# Substitutions in a minibinder against ribosome-binding factor A

The target was ribosome-binding factor A from Acidobacteriota, possibly a single domain of it: MEQRALKHHRERLGEAIREEIGAILEGELGDPRIGLVTVSEVMIASNGKSAIVLVAVAGEEQEAVDTLEGLAAATGYIRHEVAARLGLRVAPELLFRLDQTERYGGRVEELLKRVNKRKKSSR

The starting design was an 88-residue helical minibinder: MSEEEEKLEEELAEELIRYLKSNPSKFKEFLKLFVEAAKSRKGIKELFDFLSDVLDEMGIPPKIQLIIIDIVFKEYEVYAEIEKLLKQ

Modelled complex:
Amino acid sequence: MEQRALKHHRERLGEAIREEIGAILEGELGDPRIGLVTVSEVMIASNGKSAIVLVAVAGEEQEAVDTLEGLAAATGYIRHEVAARLGLRVAPELLFRLDQTERYGGRVEELLKRVNKRKKSSR
Amino acid sequence: MSEEEEKLEEELAEELIRYLKSNPSKFKEFLKLFVEAAKSRKGIKELFDFLSDVLDEMGIPPKIQLIIIDIVFKEYEVYAEIEKLLKQ
Repeated sequence: MEQRALKHHRERLGEAIREEIGAILEGELGDPRIGLVTVSEVMIASNGKSAIVLVAVAGEEQEAVDTLEGLAAATGYIRHEVAARLGLRVAPELLFRLDQTERYGGRVEELLKRVNKRKKSSR
Repeated sequence: MSEEEEKLEEELAEELIRYLKSNPSKFKEFLKLFVEAAKSRKGIKELFDFLSDVLDEMGIPPKIQLIIIDIVFKEYEVYAEIEKLLKQ
């Protein structure tokens, strides 16, 4: 099987998972920590066993923190529903992370300086 | 959940780092991909794939792989190693 065909299959599956998770997030979770959230992308690992789900959260940083906590608590439910809706025998394991690509430039340099500081203090 | 589980998860992340450090070429690639992940979604995907492949080689189950990957992304220790590489 060609690598190009496998790549396209994973991309189609990632898009299908994104759509189903989006539907679940629109009104099927009752956790009050979960704010207004949109699924930006689903990245399925090359081995197919796990996926990162990038989300955008409306509001300030605290809303994003609270939302990610609620999503983490709901991961098992979401994974189960995705598998059922897409007819998968085993869905990939899911990790939710905040989509911050627009802010990476200047913030990356600041974060790298902070990480260096923490390493020196953790003997 | 428990302090014992959290410590175990951190020990697994440290084992990943030791495994990578045992091969300087892989460790350098890891740090390069981490910097690229901070710049774009494509970079995030490349780092994710790299870590997933390494953890598969180590025989770690997918659920545990994601826990380790999340720890690596959150832990600031990786940033310190990047700074060492950049100062060479």

All structures and binding outcomes here came from computational prediction, not measurement.

The site centred on the target's β-strands, where Met43, Ile52, Leu54 and Leu95 offered a nonpolar surface bordered by Glu41, Lys49, Glu93, Arg97 and a loop from Ala45 to Asn47. The binder met it mainly with its third and fourth helices. Substituted residues are always the binder's, and the starting design was the first running best.

## Variant 1

The variant with Asp56 to Ser, Phe73 to Met and Glu77 to Asp, set against the running best, was predicted to bind more weakly. Asp56 had held the target's Lys49 by a salt bridge and Asn47 by a hydrogen bond; serine only grazed Asn47. Met73 still lay against target Arg97, and position 77 had no stable partner. The pose shifted, adding contacts with target Leu111 and Val115 that evidently did not compensate.

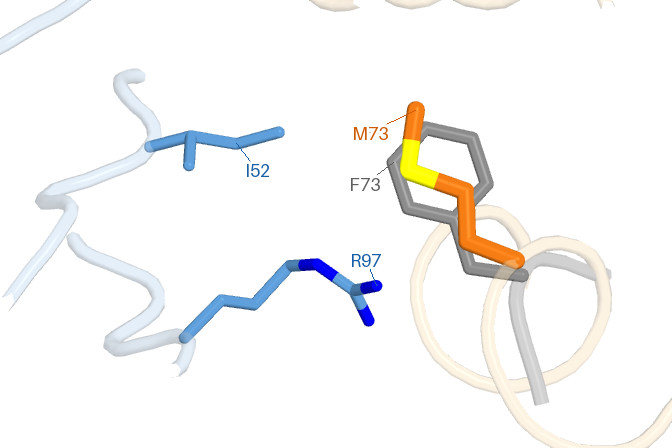
Phe73 to Met beside target Ile52 and Arg97, with the old side chain gray, the new one orange and target residues blue. Here and below, any dashes link polar atoms that lie close in one sampled model; the text counts only contacts that most of the models share.

## Variant 2

With Asp49 to Tyr, Asp56 to Lys and Glu83 to Ala, predicted affinity was far lower, and no reliable pose emerged. Asp49 had hydrogen-bonded to the backbone of target Ser46, while Glu83 had no regular contact. Lysine at 56 would face the target's Lys49, plausibly turning attraction into repulsion.

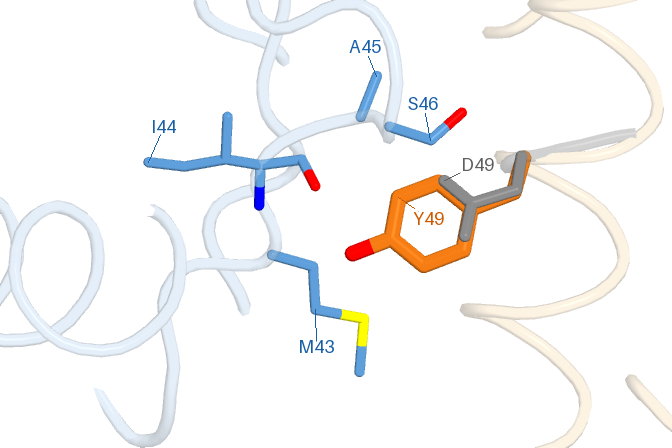
Asp49 to Tyr, overlaid on the earlier pose, near target Met43 to Ser46.

## Variant 3

The Ala37 to Arg and Ser52 to Tyr variant was modelled as a far worse binder, with no dependable placement. Ala37 had made no lasting contact, and Ser52 had brushed target Ala45, Asn47 and Ser50. A tyrosine ring may not fit so close to that loop.

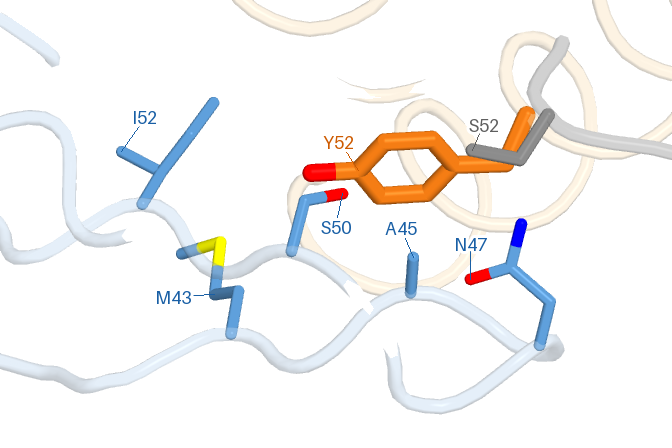
Ser52 to Tyr among target Met43, Ala45, Asn47, Ser50 and Ile52.

## Variant 4

Gln65 to Arg with Glu75 to Arg gave a far weaker predicted binder that could not be placed reliably. Gln65 had only skimmed target Asn47, and Glu75 had no partner, so lost contacts explain little. Added positive charge may be unwelcome against this already basic protein.

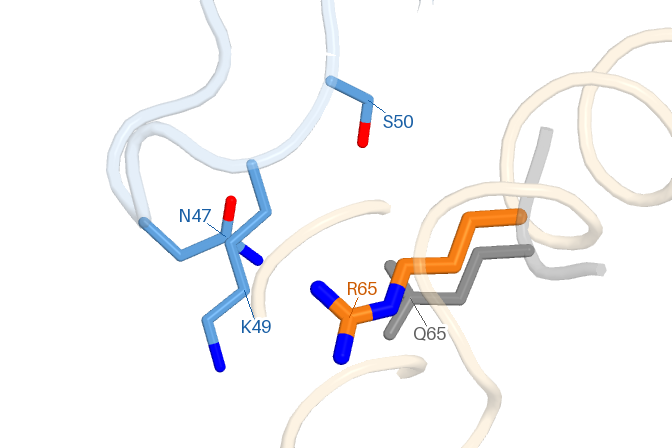
Gln65 to Arg near target Asn47, Lys49 and Ser50.

## Variant 5

For Asp56 to Ser with Tyr79 to Leu, computed affinity was similar to that of the running best, which stayed. The pose moved, and Ser56 again gave up the bonds to target Asn47 and Lys49. Tyr79 had grazed target Leu111; leucine grazed Arg107 too. Unless leucine compensated, Asp56 was dispensable, pointing to the other substitutions for variant 1's decline.

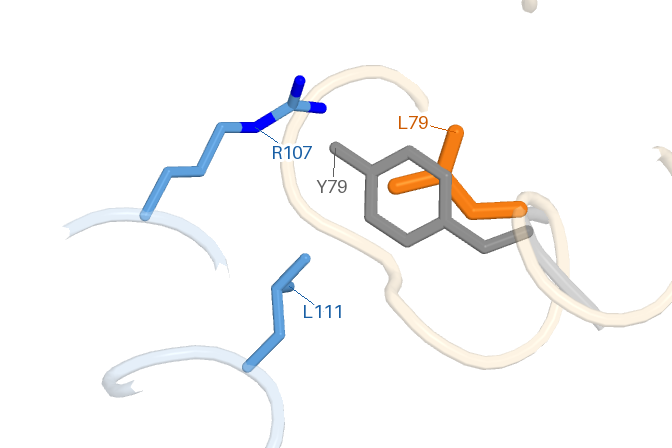
Tyr79 to Leu near target Arg107 and Leu111, with the old binder overlaid on the new pose.

## Variant 6

The Phe48 to Val and Glu75 to Arg variant was predicted to be a far worse binder and had no trustworthy pose. Phe48, in the third helix, had rested on target Ala45, Ser50, Ala51 and Ile52, which short, β-branched valine might not reach. However, Arg75 was also in variant 4 and could underlie both declines.

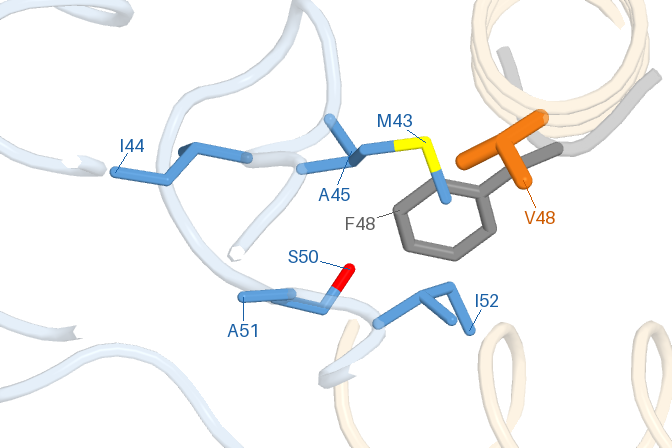
Phe48 to Val facing target Met43 to Ala45 and Ser50 to Ile52.

## Variant 7

Set against the running best, the variant with Gln65 to Glu, Lys74 to Tyr and Glu83 to Trp was expected to bind more weakly. Before and after, position 65 just reached target Asn47, 74 just reached Arg97, and 83 had no consistent partner. The contacts did not explain the loss.

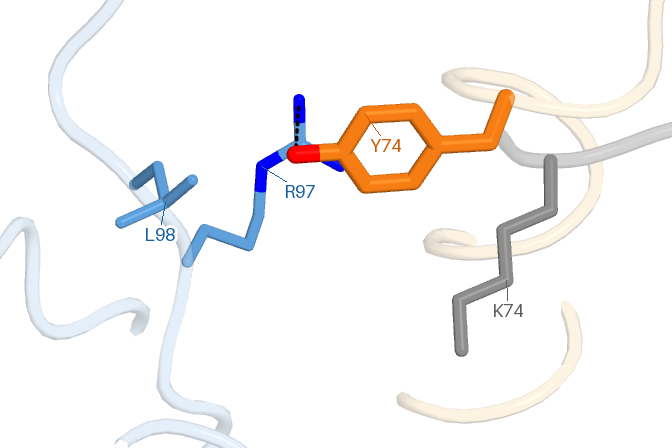
Lys74 to Tyr beside target Arg97 and Leu98.

## Variant 8

With Arg41 to Tyr and Glu77 to Ile, predicted affinity was far lower and the pose became uncertain. Arg41 had bridged the target's Glu41 and Asp99 while lying across Met43 and Leu54. Tyrosine can pack but cannot form those salt bridges, making it the likelier cause, since Glu77 had no steady partner.

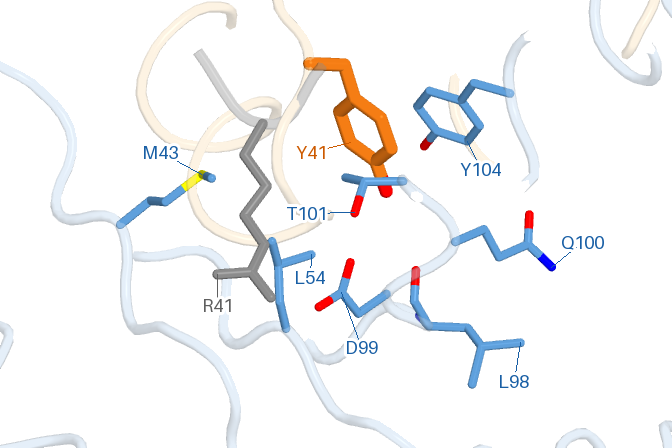
Arg41 to Tyr, overlaid on the earlier pose, near target Met43, Leu54, Asp99 and Tyr104.

## Variant 9

The Asp70 to Gly and Glu77 to Ala variant was a worse binder in the prediction. Asp70 had leaned on target Leu95 and paired with Arg97; glycine scarcely reached either, and the pose shifted. Position 77 still had no partner. Glycine may also have loosened the fourth helix.

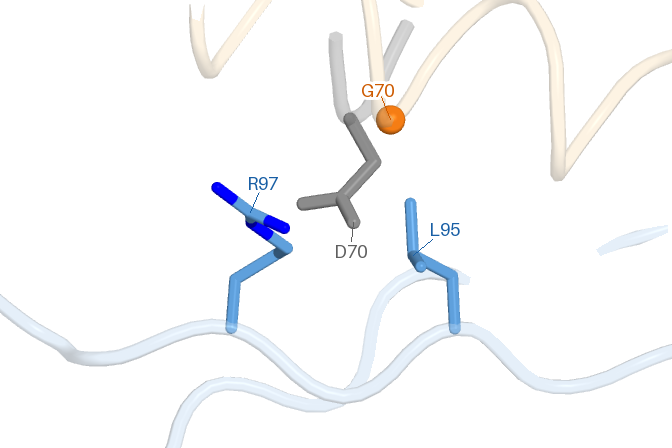
Asp70 to Gly beside target Leu95 and Arg97.

## Variant 10

Ser40 to Ala, Ile44 to Phe and Leu66 to Asp made a far weaker predicted binder, without a credible pose. Ser40, in a loop, had brushed target Thr101, and the binder's Ile44 had touched target Met43 and Tyr104. Leu66 had nestled against target Ser50, Glu93, Leu94 and Leu95, where a carboxylate would probably be poorly solvated and repelled by Glu93.

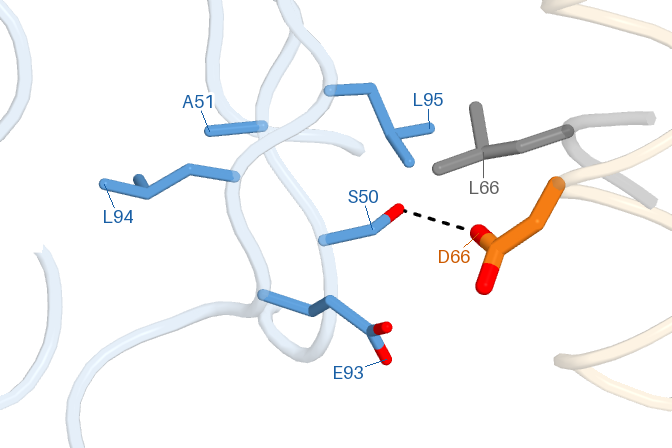
Leu66 to Asp among target Ser50, Ala51 and Glu93 to Leu95.

## Variant 11

For Ile44 to Gln with Phe48 to Leu, predicted affinity was higher, and this became the running best. Gln44 kept target Met43 but left Tyr104. Leu48 kept target Ala45 and Ile52, exchanging Ser50 and Ala51 for Met43. In the shifted pose, the binder's Lys45 and Asp49 gained salt bridges to target Glu41 and Arg10, respectively. Leucine may have let the helix settle more closely, though neither substitution was tested alone.

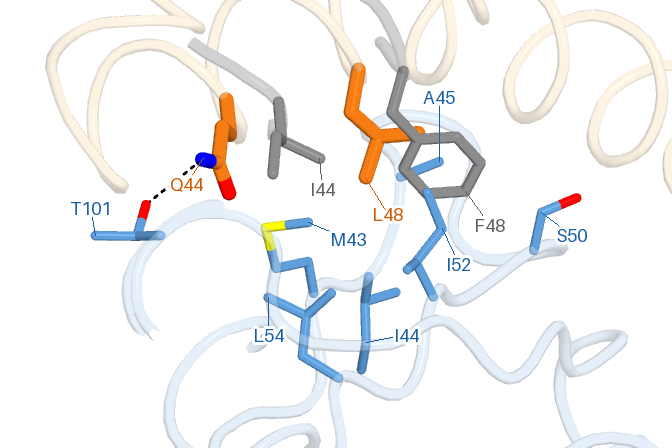
Phe48 to Leu and Ile44 to Gln near target Met43, Ala45, Ile52 and Leu54.

## Variant 12

The Lys45 to Tyr and Phe73 to Lys variant was modelled as a worse binder than the running best. Tyr45 kept target Met43 but replaced the salt bridge to Glu41 with a hydrogen bond and packing. Lys73 left target Ile52 and Arg97 for Tyr104, perhaps repelled by the arginine. As the pose moved, binder Phe34 and Ala38 reached Tyr104, but Arg41 lost target Leu54, and Leu66 lost target Glu93 and Leu94.

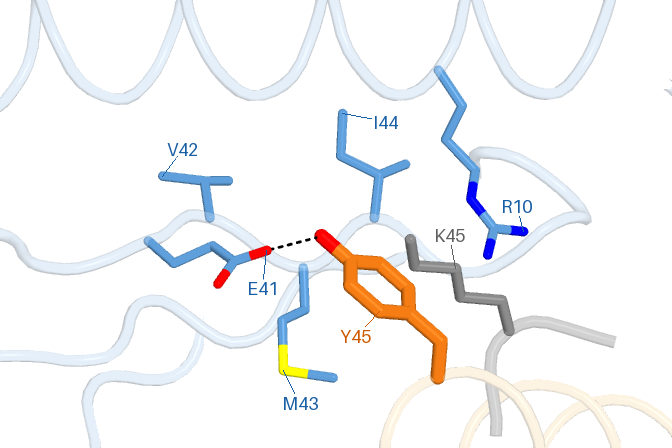
Lys45 to Tyr near target Arg10 and Glu41 to Ile44.

## Variant 13

Glu11 to Arg, Lys45 to Gln and Lys74 to Asn gave a stronger predicted binder, the new running best. Gln45 traded target Glu41 and Met43 for a hydrogen bond to the target's Ile44 backbone. Asn74 hydrogen-bonded to target Arg97, which lysine had only grazed, while position 11 stayed out of contact. Neutral amides probably suited these surroundings, particularly beside the arginine.

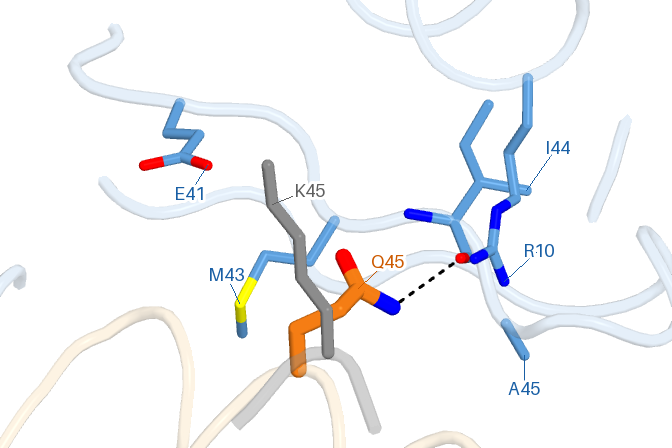
Lys45 to Gln near target Arg10, Glu41 and Met43 to Ala45.

## Variant 14

With Leu66 to Phe, Phe73 to Asp and Glu81 to Leu, computed affinity was far lower. Phe66 added target Ala51 and Ile52 to leucine's contacts. Asp73 traded packing on target Ile52 and Arg97 for a salt bridge to Arg97 and a hydrogen bond to Tyr104. Leu81 lost glutamate's contacts with target Tyr104 and Val108.

The pose shifted, bringing binder residues 31, 34 and 35 against target Val108 or Leu112, while binder Asn74 and Glu77 lost their bonds to Arg97. The new contacts apparently could not replace the old arrangement.

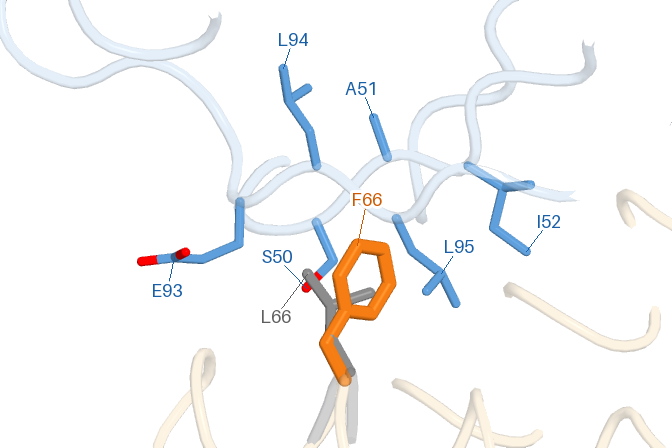
Leu66 to Phe near target Ser50 to Ile52 and Glu93 to Leu95, with the old binder overlaid on the new pose.

## Variant 15

The Asp49 to Glu and Asp70 to Met variant was predicted to be a far worse binder, and its pose moved. Glu49 retained the salt bridge to target Arg10 but lost Ser46, perhaps being too long for that backbone hydrogen bond. Met70 still touched target Leu95 but lost both the salt bridge and the backbone hydrogen bond with Arg97.

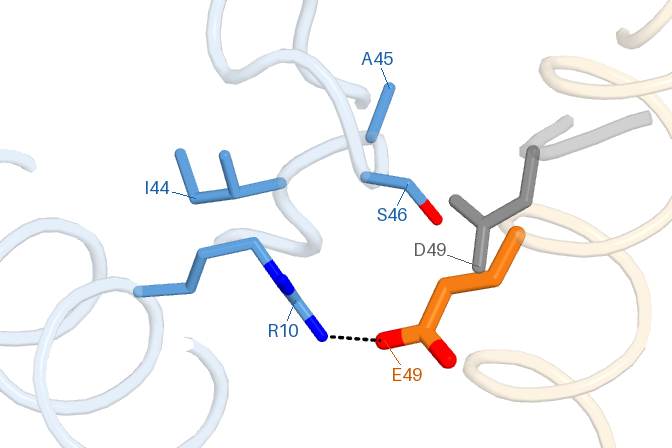
Asp49 to Glu near target Arg10 and Ile44 to Ser46.

## Variant 16

Asp49 to Ser with Asp53 to Gln was expected to bind more weakly than the running best. Ser49 kept the hydrogen bond to the target's Ser46 backbone but lost the packing there and the Arg10 salt bridge. Gln53 lost aspartate's hydrogen bond to Ser46. In the altered pose, binder Gln44 bonded to target Thr101, while Glu77 parted from target Arg97. A looser hold on the loop plausibly contributed.

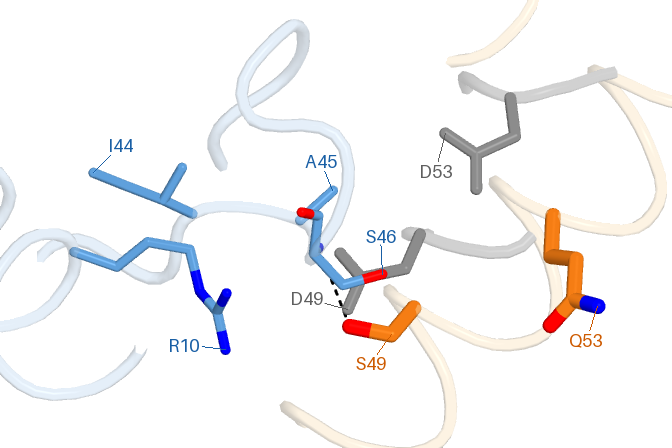
Asp49 to Ser and Asp53 to Gln near target Arg10 and Ile44 to Ser46.

## Variant 17

For Asp70 to Asn with Tyr76 to Ala, predicted affinity was higher, making this the running best. Asn70 preserved the packing on target Leu95 and the backbone hydrogen bond with Arg97, while another hydrogen bond replaced the salt bridge. Shape and polarity thus seemed to matter more than charge. Position 76 had no stable contact either way, but alanine could have helped indirectly by favoring the helix.

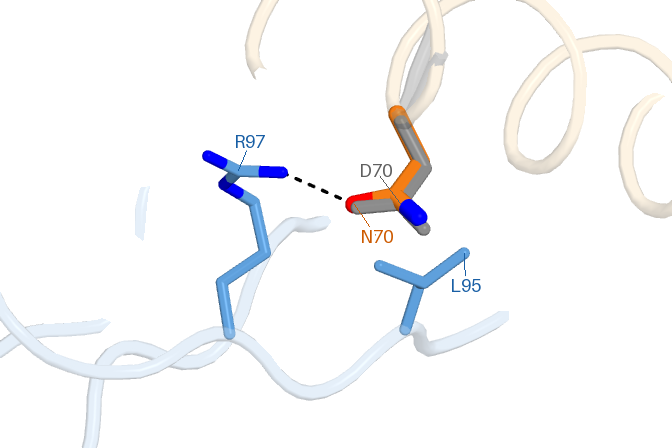
Asp70 to Asn beside target Leu95 and Arg97, with the old binder overlaid on the new pose.

## Variant 18

The variant with Asp49 to Asn, Ser52 to Val and Lys84 to Arg was modelled as about as good a binder as the running best, which was retained. Asn49 held target Ser46 but lost the Arg10 salt bridge. Val52 packed against target Ala45, which serine had only brushed, and binder Gln45 gained target Met43. Arg84 left target Tyr104 and just reached Gly106. Gains and losses may have cancelled.

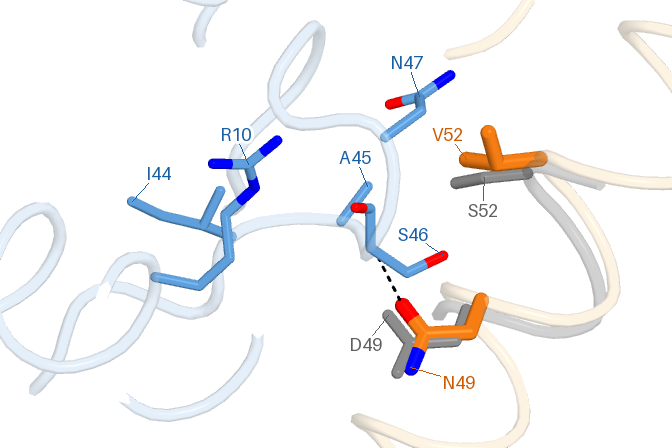
Asp49 to Asn and Ser52 to Val near target Arg10 and Ile44 to Asn47.

## The final design

Variant 17 was the best overall, carrying the substitutions of variants 11, 13 and 17. It was predicted to bind far better than the starting design, with a confidently modelled interface.

Its sequence was: MSEEEEKLEERLAEELIRYLKSNPSKFKEFLKLFVEAAKSRKGQQELLDFLSDVLDEMGIPPKIQLIIINIVFNEAEVYAEIEKLLKQ

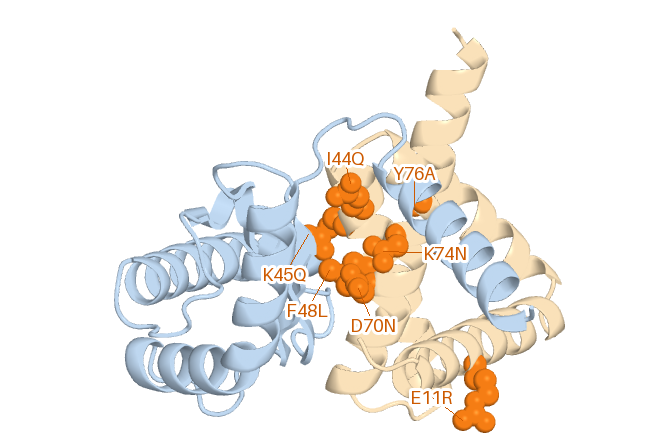
The whole final complex, with the target pale blue, the binder pale orange and side chains that differ from the start as orange spheres.

## What the target wants from a binder

The predictions favored nonpolar side chains over the target's strands: Leu48 on Met43 and Ala45, Leu66 by Leu94 and Leu95, and Phe73 on Ile52 and Arg97. At the edge, they favored Arg41 bridging target Glu41 and Asp99, glutamines at binder positions 44 and 45, and a short Asp or Asn at 49 to hold target Ser46. The salt bridge from binder Asp56 appeared less important.

Around target Arg97 and Arg107, they favored polar partners, with binder Asn70, Asn74 and Glu77 engaging one or both. Binder Glu81 bonded to the target backbone from Gly105 to Arg107.

They disfavored variants with charge at binder positions 66 or 73, bulky aromatics at 41, 49 or 52, Gly or Met at 70, or added positive charge at 56, 65 or 75. Every substitution travelled with others, so these preferences remain inferences from combinations.